# A Walk Along One Interface: Redesigning a Minibinder Against the G39P N-Terminal Domain

The target was the replicative helicase inhibitor G39P N-terminal domain-containing protein from Eubacteriales, and the binder was a 63-residue minibinder. Both the structures and the effects described here were computed by a structure prediction model, not measured, and may not reflect real binding.

Target sequence: MNTKEFAVFADRIKTAYPKDNLLATGDQMDWWYELLGDIPFQVAIMALKKYALSNKFPPAISDLRLYAADLMETRIPDADEAWGEVNMAVRRYGYMREAEALKSLSGPVRRAVERTGWQNICQSPYDQVNTLKAQFRGAYEAEQRRAVEFHKMPEHLKIEQAGIQPEAALPMMEDQK

Starting binder sequence: MSKEEKFKKARKEFYDELIEDAKRKGQKELAEEVERLFEKGEYTPELRELASELIDKVYILNN

Backbone model:
């Protein structure tokens, strides 16, 4: 979500909870933008709608992040579902149609297949299938964790927690405040 | 520029872009109504409701 989208999202919060004087100051707007600004605008709007239908009181930042993460997580298959999706793609497209097969896979599944190797999966000898499934599961669970953590943790906090100075982010972050 | 002015400017820019996008996407009548209300009075409940409808039609895509 960019600054323009966030300003409008904040108005939606104030409209939903008009008596609570939410986000009344520029400091409050900056703080909420730091912690919510990495959420896609469409997801943030849907998370707010879902929260407001179920809750009388205004959301905290953590409530909005939880609802946004839940909306994103329901589209991430577990490792067994992901392996089933891969096997269906192998049956449908086969070795020669890699580009079409990869295009049919969800983002995390596709990336795990790219790390494991489409040709390795398609051409694996019968006695190596369990080893290959384990390699795929390891790659997929890493992608699944990245997808979940990305949606729960603001981007700038991930950088600060890692102790790495952002190459070009410091002046831009100061300018936004 | 103050933090409050920053977000007020950003909001205005969003609505200007929304109105132009909405006209291109066949929502001209609703876009013109939102534009008229925006000029008349800032951020009224009526404006916010119509703008929310327009946002849903133009940007959310799954209304």
């Amino acid at each position: 979500m960019n600054t323009k989208e966030f300003a409008v999202f904040a108005d939606r919060i104030k409209t939903a909870y008009p008596k609570d004087n939410l986000l009344a100051t520029g400091d409050q707007m900056d703080w909420w933008y730091e912690l919510l600004g990495d959420i896609p605008f469409q997801v943030a709007i849907m998370a707010l709608k879902k929260y407001a239908l179920s809750n009388k009181f205004p959301p905290a930042i953590s409530d909005l992040r939880l609802y946004a993460a839940d909306l994103m997580e329901t589209r991430i298959p577990d490792a067994d579902e992901a392996w089933g999706e891969v096997n269906m793609a192998v049956r449908r497209y086969g070795y020669m149609r890699e580009a079409e097969a990869l295009k049919s896979l969800s983002g995390p599944v596709r990336r795990a297949v790219e790390r494991t190797g489409w040709q390795n999966i398609c051409q694996s000898p019968y006695d190596q299938v369990n080893t290959l499934k384990a390699q795929f599961r390891g790659a997929y669970e890493a992608e699944q964790r990245r997808a979940v953590e990305f949606h729960k943790m603001p981007e700038h906090l991930k950088i600060e927690q890692a102790g790495i100075q952002p190459e070009a982010a410091l002046p831009m972050m100061e300018d936004q405040k | 520029m103050s933090k409050e002015e920053k977000f007020k400017k950003a909001r205005k820019e969003f609505y200007d872009e929304l109105i132009e996008d909405a006209k291109r996407k066949g929502q001209k009548e609703l876009a013109e109504e939102v534009e008229r209300l925006f000029e008349k009075g800032e951020y009224t409940p009526e404006l916010r409701e119509l703008a929310s409808e327009l946002i849903d039609k133009v940007y959310i895509l799954n209304n």

The starting design lay on the target mainly through its helices 1 and 3. Near the beginning of helix 1, the binder's Lys3 and Lys6 faced the target's acidic Asp27 and Asp30, while Glu4 reached the backbone of the target's Gly26. Phe7 and Phe14 supplied aromatic packing along the same helix, Arg11 paired with the target's Asp11, and Glu13 and Glu17 sat by the target's Lys4. On helix 3, the binder's Ile55, Tyr59 and Ile60 lay near the target's Phe41 and Gln42, and Asp56 formed salt bridges with the target's Arg12 and Lys49.

Each trial below changed one or two binder residues in the incumbent, the best design so far.

## 1. F14Q

Phe14, on helix 1, packed against the target's Lys4, Glu5, Val8 and Phe41. This mutation put a polar glutamine there. Predicted affinity decreased greatly, so the incumbent stayed. The model gave Gln14 no dependable placement. Glutamine lacks an aromatic ring, which probably cost the binder its packing in this partly greasy spot.

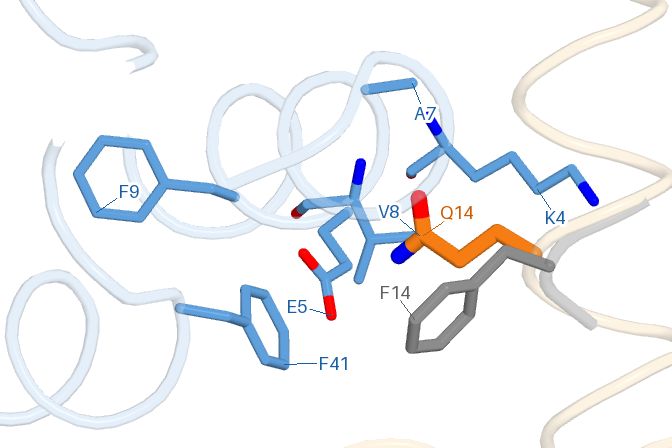
F14Q laid onto the earlier pose, with the old side chain in gray, the new one in orange, and target residues including Lys4, Glu5, Val8 and Phe41 in blue. Each close-up shows one of several predicted models, with close polar atoms joined by dashes; the text follows the consensus of the predictions, so the two can differ.

## 2. E17S + Y59E

Glu17, on helix 1, packed on the target's Lys4 and formed a salt bridge with it. Tyr59, on helix 3, used its backbone to hydrogen-bond to the target's Gln42. The mutations made these residues serine and glutamate. Predicted binding was reduced, and the incumbent was kept. Neither new residue could be placed with confidence. Losing Glu17's negative charge beside a lysine may have contributed, but the pair was not separated.

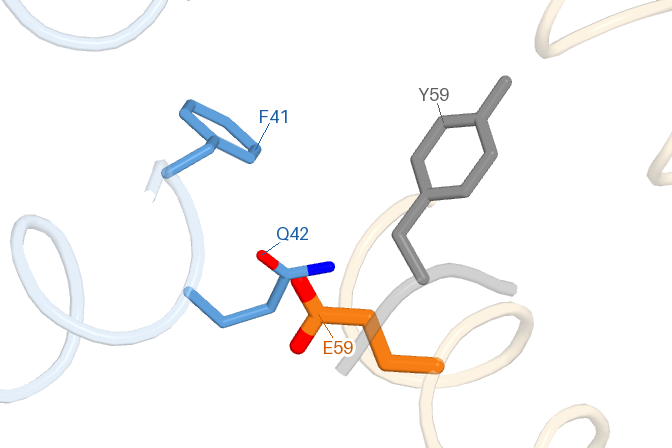
Y59E laid onto the earlier pose, near the target's Phe41 and Gln42.

## 3. E13F

Glu13, on helix 1, packed on the target's Lys4. Here phenylalanine took its place. The mutation was predicted to impair binding severely, and the incumbent carried on unchanged. Phe13 had no trustworthy position in the model. A likely reason is that an uncharged ring replaced a negative charge next to a positive lysine.

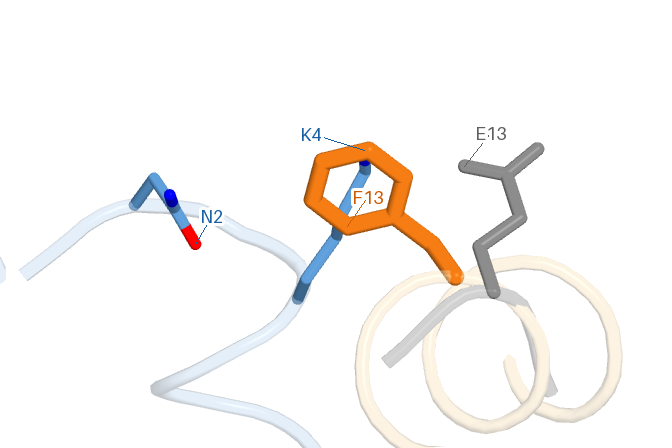
E13F laid onto the earlier pose, near the target's Asn2 and Lys4.

## 4. K6G + E13D

Lys6, on helix 1, formed a salt bridge with the target's Asp30, and Glu13 packed on the target's Lys4. The mutations removed the first side chain and shortened the second while keeping its acid. Predicted binding was essentially unchanged, and the incumbent was retained. Gly6 made no lasting contact with the target, whereas Asp13 still packed on Lys4. Lys3, which also paired with Asp30, may have softened the loss of Lys6.

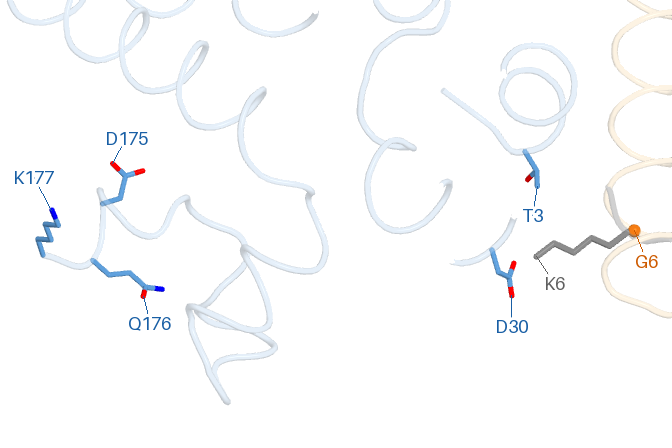
K6G at the binder's helix 1, with the target's Asp30 and neighboring residues.

## 5. E4Q

Glu4, near the start of helix 1, packed on the target's Gly26 and hydrogen-bonded to its backbone. Glutamine is about the same size but carries no charge. Predicted affinity held level, so the incumbent remained in place. Gln4 now hydrogen-bonded to the backbone of the target's Ala24 instead. Both side chains are polar and can hydrogen-bond, which probably explains why the swap was tolerated.

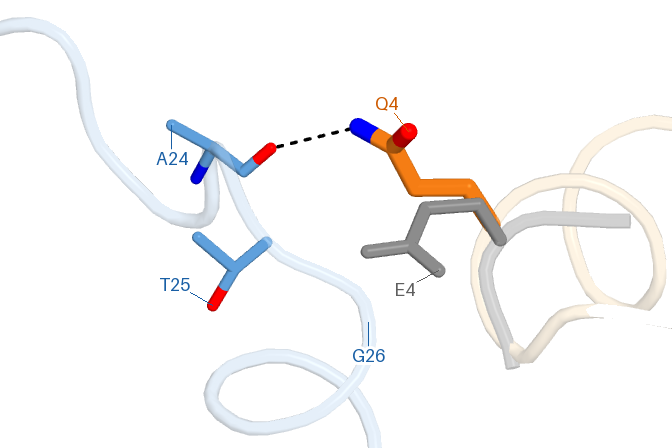
E4Q beside the target's Ala24, Thr25 and Gly26.

## 6. F7L + S52A

Phe7, on helix 1, packed against the target's Thr3, Phe6, Ala7, Met29 and Asp30. Ser52, on helix 3, hydrogen-bonded to the target's Arg12. The mutations introduced leucine and alanine. Together they were predicted to impair binding, and the incumbent was not replaced. Neither new side chain settled into a reliable position. Leucine is smaller and has no ring, and alanine cannot make a side-chain hydrogen bond; either loss could have mattered.

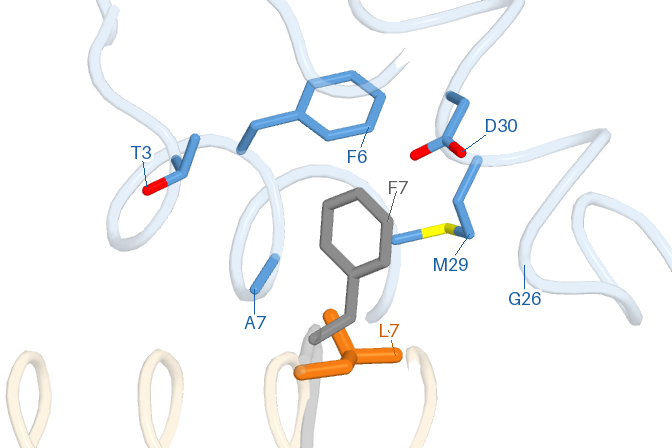
F7L among the target's Thr3, Phe6, Ala7, Met29 and Asp30.

## 7. E4D + I55Y

Glu4 still packed on the target's Gly26 and bonded to its backbone, and Ile55, on helix 3, packed on the target's Phe41. The mutations shortened the acid and put a larger, aromatic tyrosine on helix 3. Predicted binding was reduced, leaving the incumbent as it was. Asp4 kept the backbone hydrogen bond, while Tyr55 packed on Phe41 and Gln42 and hydrogen-bonded to the target's Glu5. However, Asp56 lost its salt bridge with Lys49, and Tyr59 lost its backbone hydrogen bond to Gln42. The bulk of Tyr55 may have disturbed its neighbors.

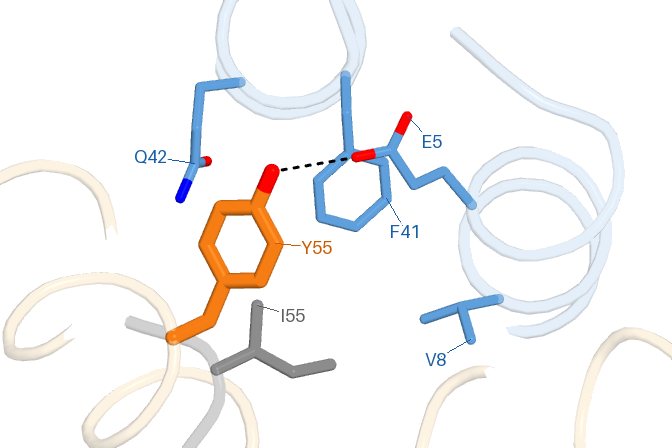
I55Y near the target's Glu5, Val8, Phe41 and Gln42.

## 8. D56S

Asp56, on helix 3, formed salt bridges with two basic target residues, Arg12 and Lys49. Serine is polar but uncharged. Predicted affinity decreased, and the incumbent stood. Ser56 was not confidently placed. The probable cause was the loss of a negative charge facing two positive ones.

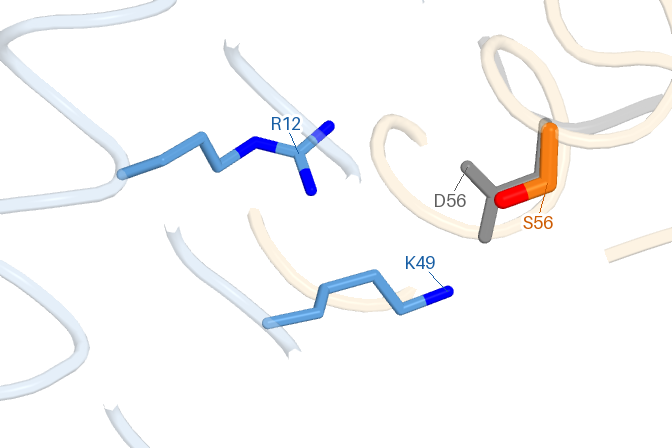
D56S laid alongside the target's Arg12 and Lys49.

## 9. F7W + Y59V

Phe7 packed against the target's Thr3, Phe6, Ala7, Met29 and Asp30, while Tyr59 contributed its backbone hydrogen bond to Gln42. The mutations brought in a larger aromatic residue on helix 1 and a smaller, nonpolar one on helix 3. Predicted binding was improved, and the double mutant became the new incumbent. Trp7 kept the packing on Thr3, Phe6, Ala7 and Met29, added Tyr33, and hydrogen-bonded to Asp30. Val59 packed on Phe41. Tryptophan's greater size and Val59's nonpolar contact are both plausible contributors, but their shares cannot be told apart.

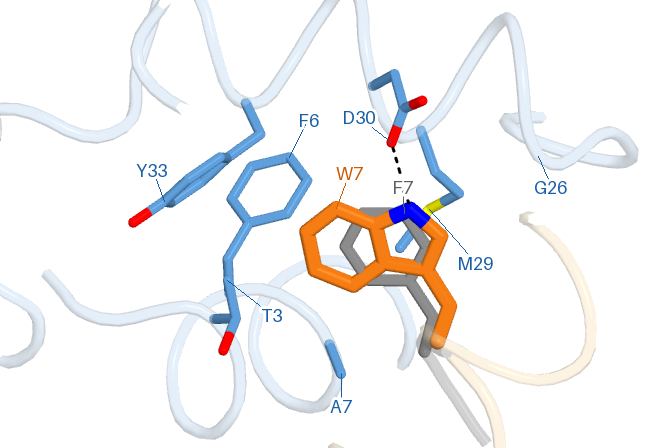
F7W among target residues including Phe6, Met29, Asp30 and Tyr33.

## 10. I55V

Ile55 packed on the target's Phe41. Valine is also nonpolar, but slightly smaller. The mutation was predicted to improve binding, and the design carrying it became the incumbent. Val55 still packed on Phe41. Elsewhere, Glu13 gained a salt bridge with Lys4, and Ser52 gained a backbone hydrogen bond to Arg12. These gains may account for the improvement, though the direct contact at position 55 does not explain it.

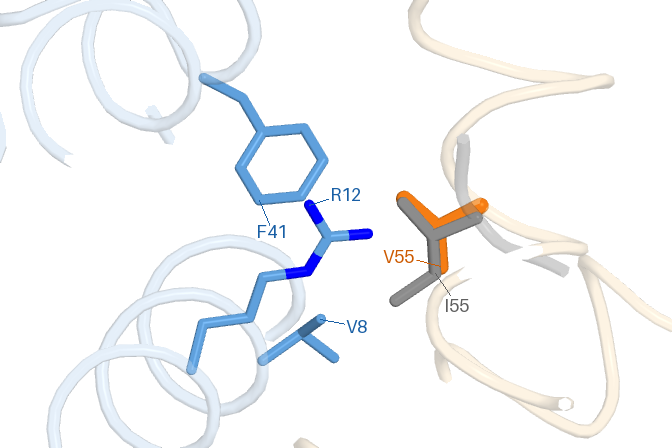
I55V near the target's Val8, Arg12 and Phe41.

## 11. W7D + Y15F

Trp7 packed on the target's Thr3, Phe6, Ala7, Met29 and Tyr33 and hydrogen-bonded to Asp30. Tyr15, also on helix 1, packed on the target's Val8. The mutations changed them to aspartate and phenylalanine. Predicted affinity fell sharply, and the incumbent was kept. Neither replacement had a dependable pose. A negative residue at position 7, close to the target's Asp30 and without an aromatic ring, was the likelier problem, though the trial did not isolate it.

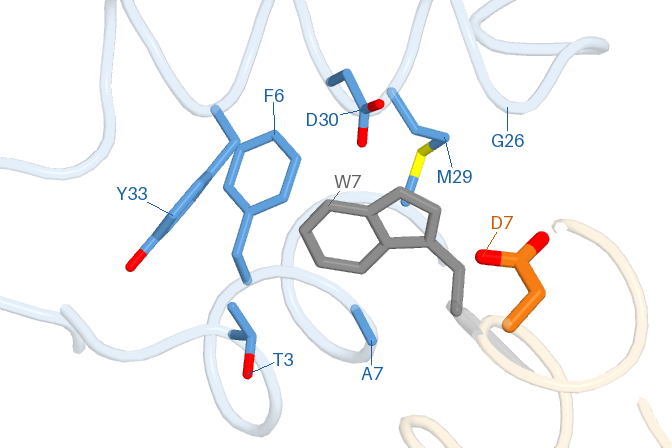
W7D laid onto the earlier pose, near the target's Phe6, Met29, Asp30 and Tyr33.

## 12. W7V + E13D

Trp7 held the same packing and hydrogen bond, and Glu13 both packed on and formed a salt bridge with the target's Lys4. The mutations substituted a small nonpolar residue and a shorter acid. Together they were predicted to impair binding greatly, so the incumbent went forward unaltered. The model could not settle either residue. Valine is much smaller than tryptophan and not aromatic, which probably left much of the packing unfilled.

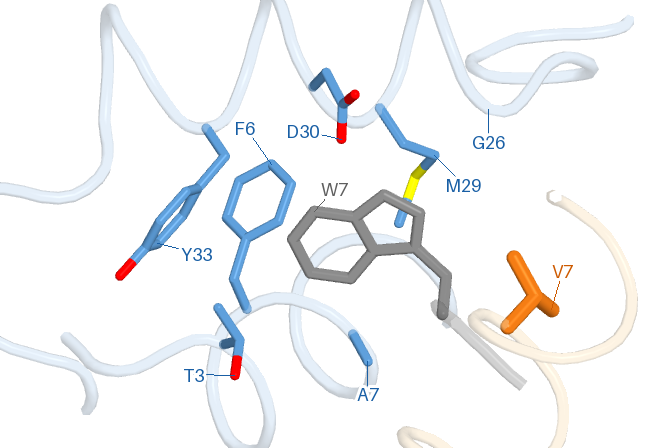
W7V laid onto the earlier pose, with target residues including Phe6, Met29, Asp30 and Tyr33.

## 13. A10S + F14L

Ala10, on helix 1, packed on the target's Lys4, and Phe14 packed on Lys4, Glu5, Val8 and Phe41. The mutations placed serine and leucine there. Predicted binding was reduced, and the incumbent held. Both new residues kept the contacts of the old ones. Arg11 gained packing on Ala7, Tyr15 a hydrogen bond to Asp11, and Val55 packing on Ile45. But Lys6 lost its salt bridge with Asp30, Glu13 its salt bridge with Lys4, and Val55 its packing on Phe41. Those losses, or the missing ring at position 14, may have outweighed the gains.

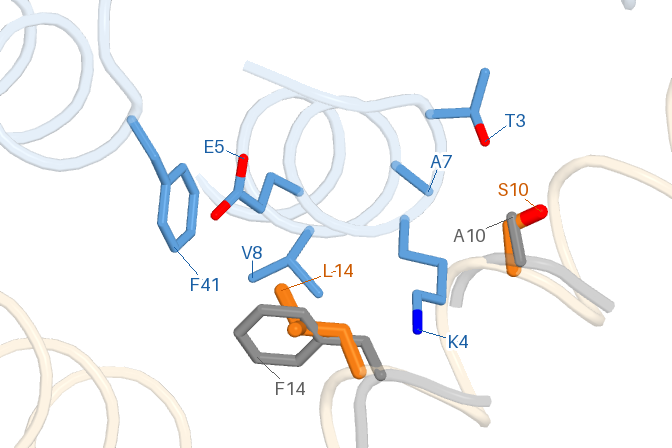
F14L and A10S near the target's Lys4, Glu5, Val8 and Phe41.

## 14. E13A + D56V

Glu13 packed on and formed a salt bridge with the target's Lys4, and Asp56 did the same kind of pairing with Arg12 and Lys49. Both mutations replaced an acid with a nonpolar residue. Predicted affinity decreased, and the incumbent remained. Ala13 still packed on Lys4, but Val56 made only marginal contact with Arg12. Ala10's packing on Lys4, Ser52's backbone hydrogen bond to Arg12 and Ile60's packing on Gln42 also disappeared. Removing two negative charges from beside basic residues is the likely cause.

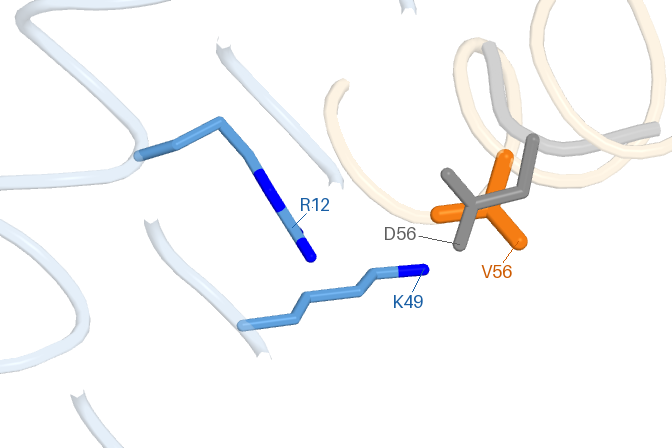
D56V facing the target's Arg12 and Lys49.

## 15. F14D + I60L

Phe14 packed on the target's Lys4, Glu5, Val8 and Phe41; Ile60, on helix 3, packed on Phe41, Gln42 and Ile45. The mutations made them aspartate and leucine. Predicted binding was reduced by a large margin, and the incumbent was left in place. Neither new residue had a clear position. Placing a charged group where a ring had packed on Val8 and Phe41 was probably costly; the effect of I60L remains unknown.

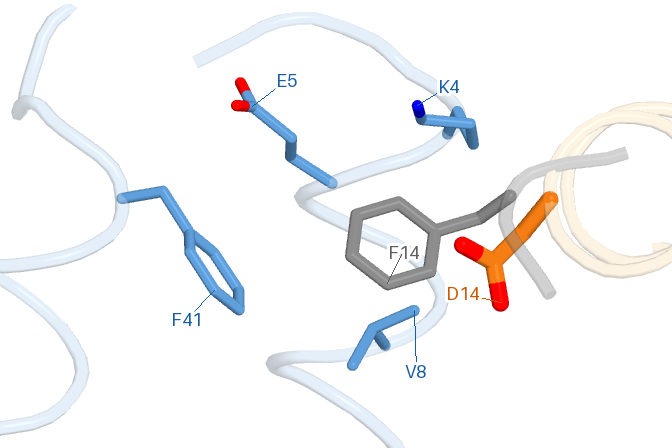
F14D near the target's Lys4, Glu5, Val8 and Phe41.

## 16. F14N

Phe14 made the same four packing contacts. This mutation, made alone, introduced a small polar asparagine. It was predicted to impair binding, and the incumbent survived. Asn14 packed on Lys4, Glu5 and Val8 and hydrogen-bonded to the backbone of Glu5, but no longer reached Phe41. Arg11 gained packing on Ala7, and Tyr15 gained hydrogen bonds to Asp11 and Arg12. Meanwhile, Ser52 lost its backbone hydrogen bond to Arg12, Val55 its packing on Phe41, and Asp56 its salt bridge with Arg12. The new polar contacts seemingly did not replace the lost aromatic packing.

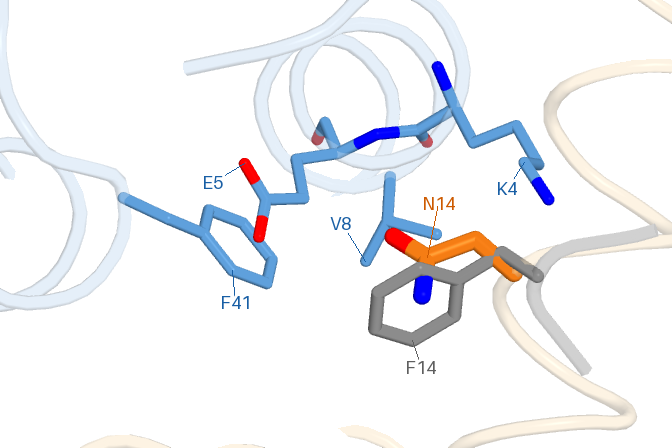
F14N near the target's Lys4, Glu5, Val8 and Phe41.

## 17. D56I

Asp56 again bridged the target's Arg12 and Lys49. Isoleucine is bulky and nonpolar. Predicted affinity decreased, and the incumbent was retained. Ile56 only grazed Arg12. Arg48 gained packing on the target's Asp11, but Glu13's salt bridge with Lys4, Ser52's backbone hydrogen bond to Arg12 and Ile60's packing on Gln42 were lost. An uncharged side chain could not pair with the two basic residues, the likeliest reason for the result.

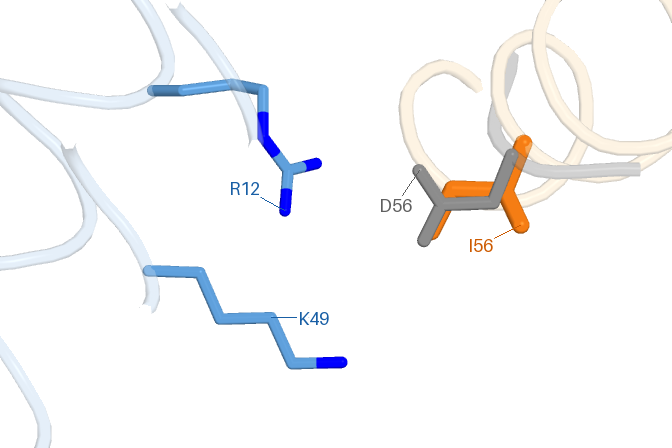
D56I facing the target's Arg12 and Lys49.

## 18. A10G

Ala10 packed on the target's Lys4. Glycine removes its small side chain. Predicted binding showed no meaningful change, so the incumbent was kept. Gly10 made only faint contact with Lys4 and Ala7. Alanine had little side chain to lose, which may be why the effect was negligible.

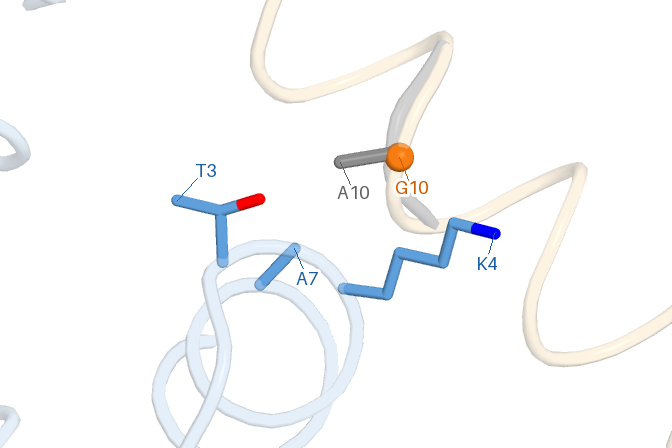
A10G near the target's Thr3, Lys4 and Ala7.

## 19. R11M + I60M

Arg11, on helix 1, packed on and formed a salt bridge with the target's Asp11, while Ile60 packed on Phe41, Gln42 and Ile45. Both mutations introduced methionine, a long, nonpolar residue. Predicted binding was improved, and this design became the incumbent. Met11 packed on Val8 and Asp11, Met60 packed on Gln42 and Ile45, and Arg48 gained a hydrogen bond to Thr15. Met11's nonpolar contact with Val8 may have helped offset the lost salt bridge, but neither mutation was tested alone.

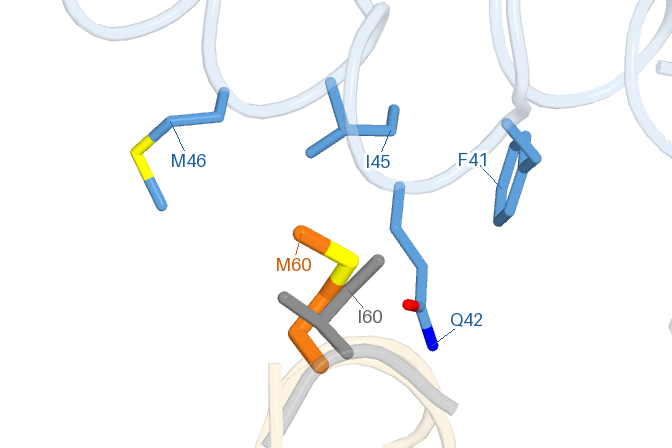
I60M near the target's Phe41, Gln42, Ile45 and Met46.

## The final design

The last incumbent was the best design overall. It carried F7W, R11M, I55V, Y59V and I60M, and its predicted affinity was far higher than that of the starting design.

Final binder sequence: MSKEEKWKKAMKEFYDELIEDAKRKGQKELAEEVERLFEKGEYTPELRELASELVDKVVMLNN

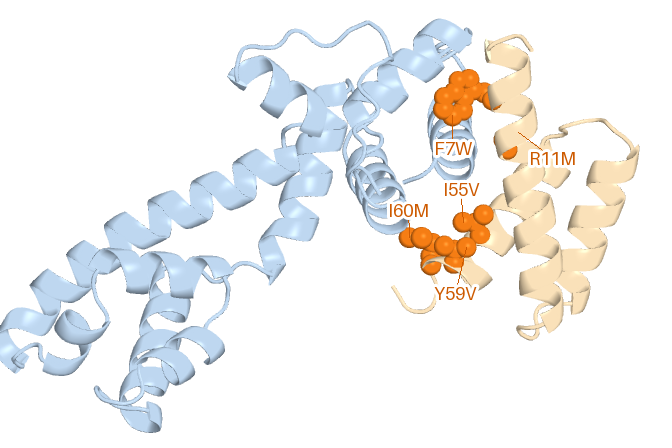
The whole final complex, with the target in pale blue, the binder in pale orange, and the side chains that differ from the start as orange spheres.

## What this target wants from a binder

The predictions favor a large aromatic residue at position 14, packed against the target's Lys4, Glu5, Val8 and Phe41. Glutamine and asparagine each did worse alone; leucine and aspartate also did worse, though in pairs. Position 7 appears similar: tryptophan arrived in an improved pair, while leucine, aspartate and valine appeared in weakened ones, so the preference is likely but not isolated.

Position 56 calls for an acid facing the target's Arg12 and Lys49. Serine and isoleucine were each predicted to weaken binding alone, and valine did so in a pair. At position 13, an acid beside Lys4 is the safer choice: phenylalanine alone was strongly unfavorable, while aspartate was tolerated in one pair but appeared in a much weaker one alongside W7V.

Around the target's Phe41, Gln42 and Ile45, helix 3 seems to favor modest nonpolar side chains. Valine at position 55 helped by itself. Valine at 59 and methionine at 60 came with other changes, as did methionine at 11 on helix 1, so their separate value is uncertain.

Other positions were more forgiving. Glutamine replaced Glu4, and glycine replaced Ala10, with little predicted effect; glycine at position 6 was tolerated alongside E13D. The main things to avoid are polar replacements for the ring at position 14 and the loss of negative charge opposite the target's basic residues.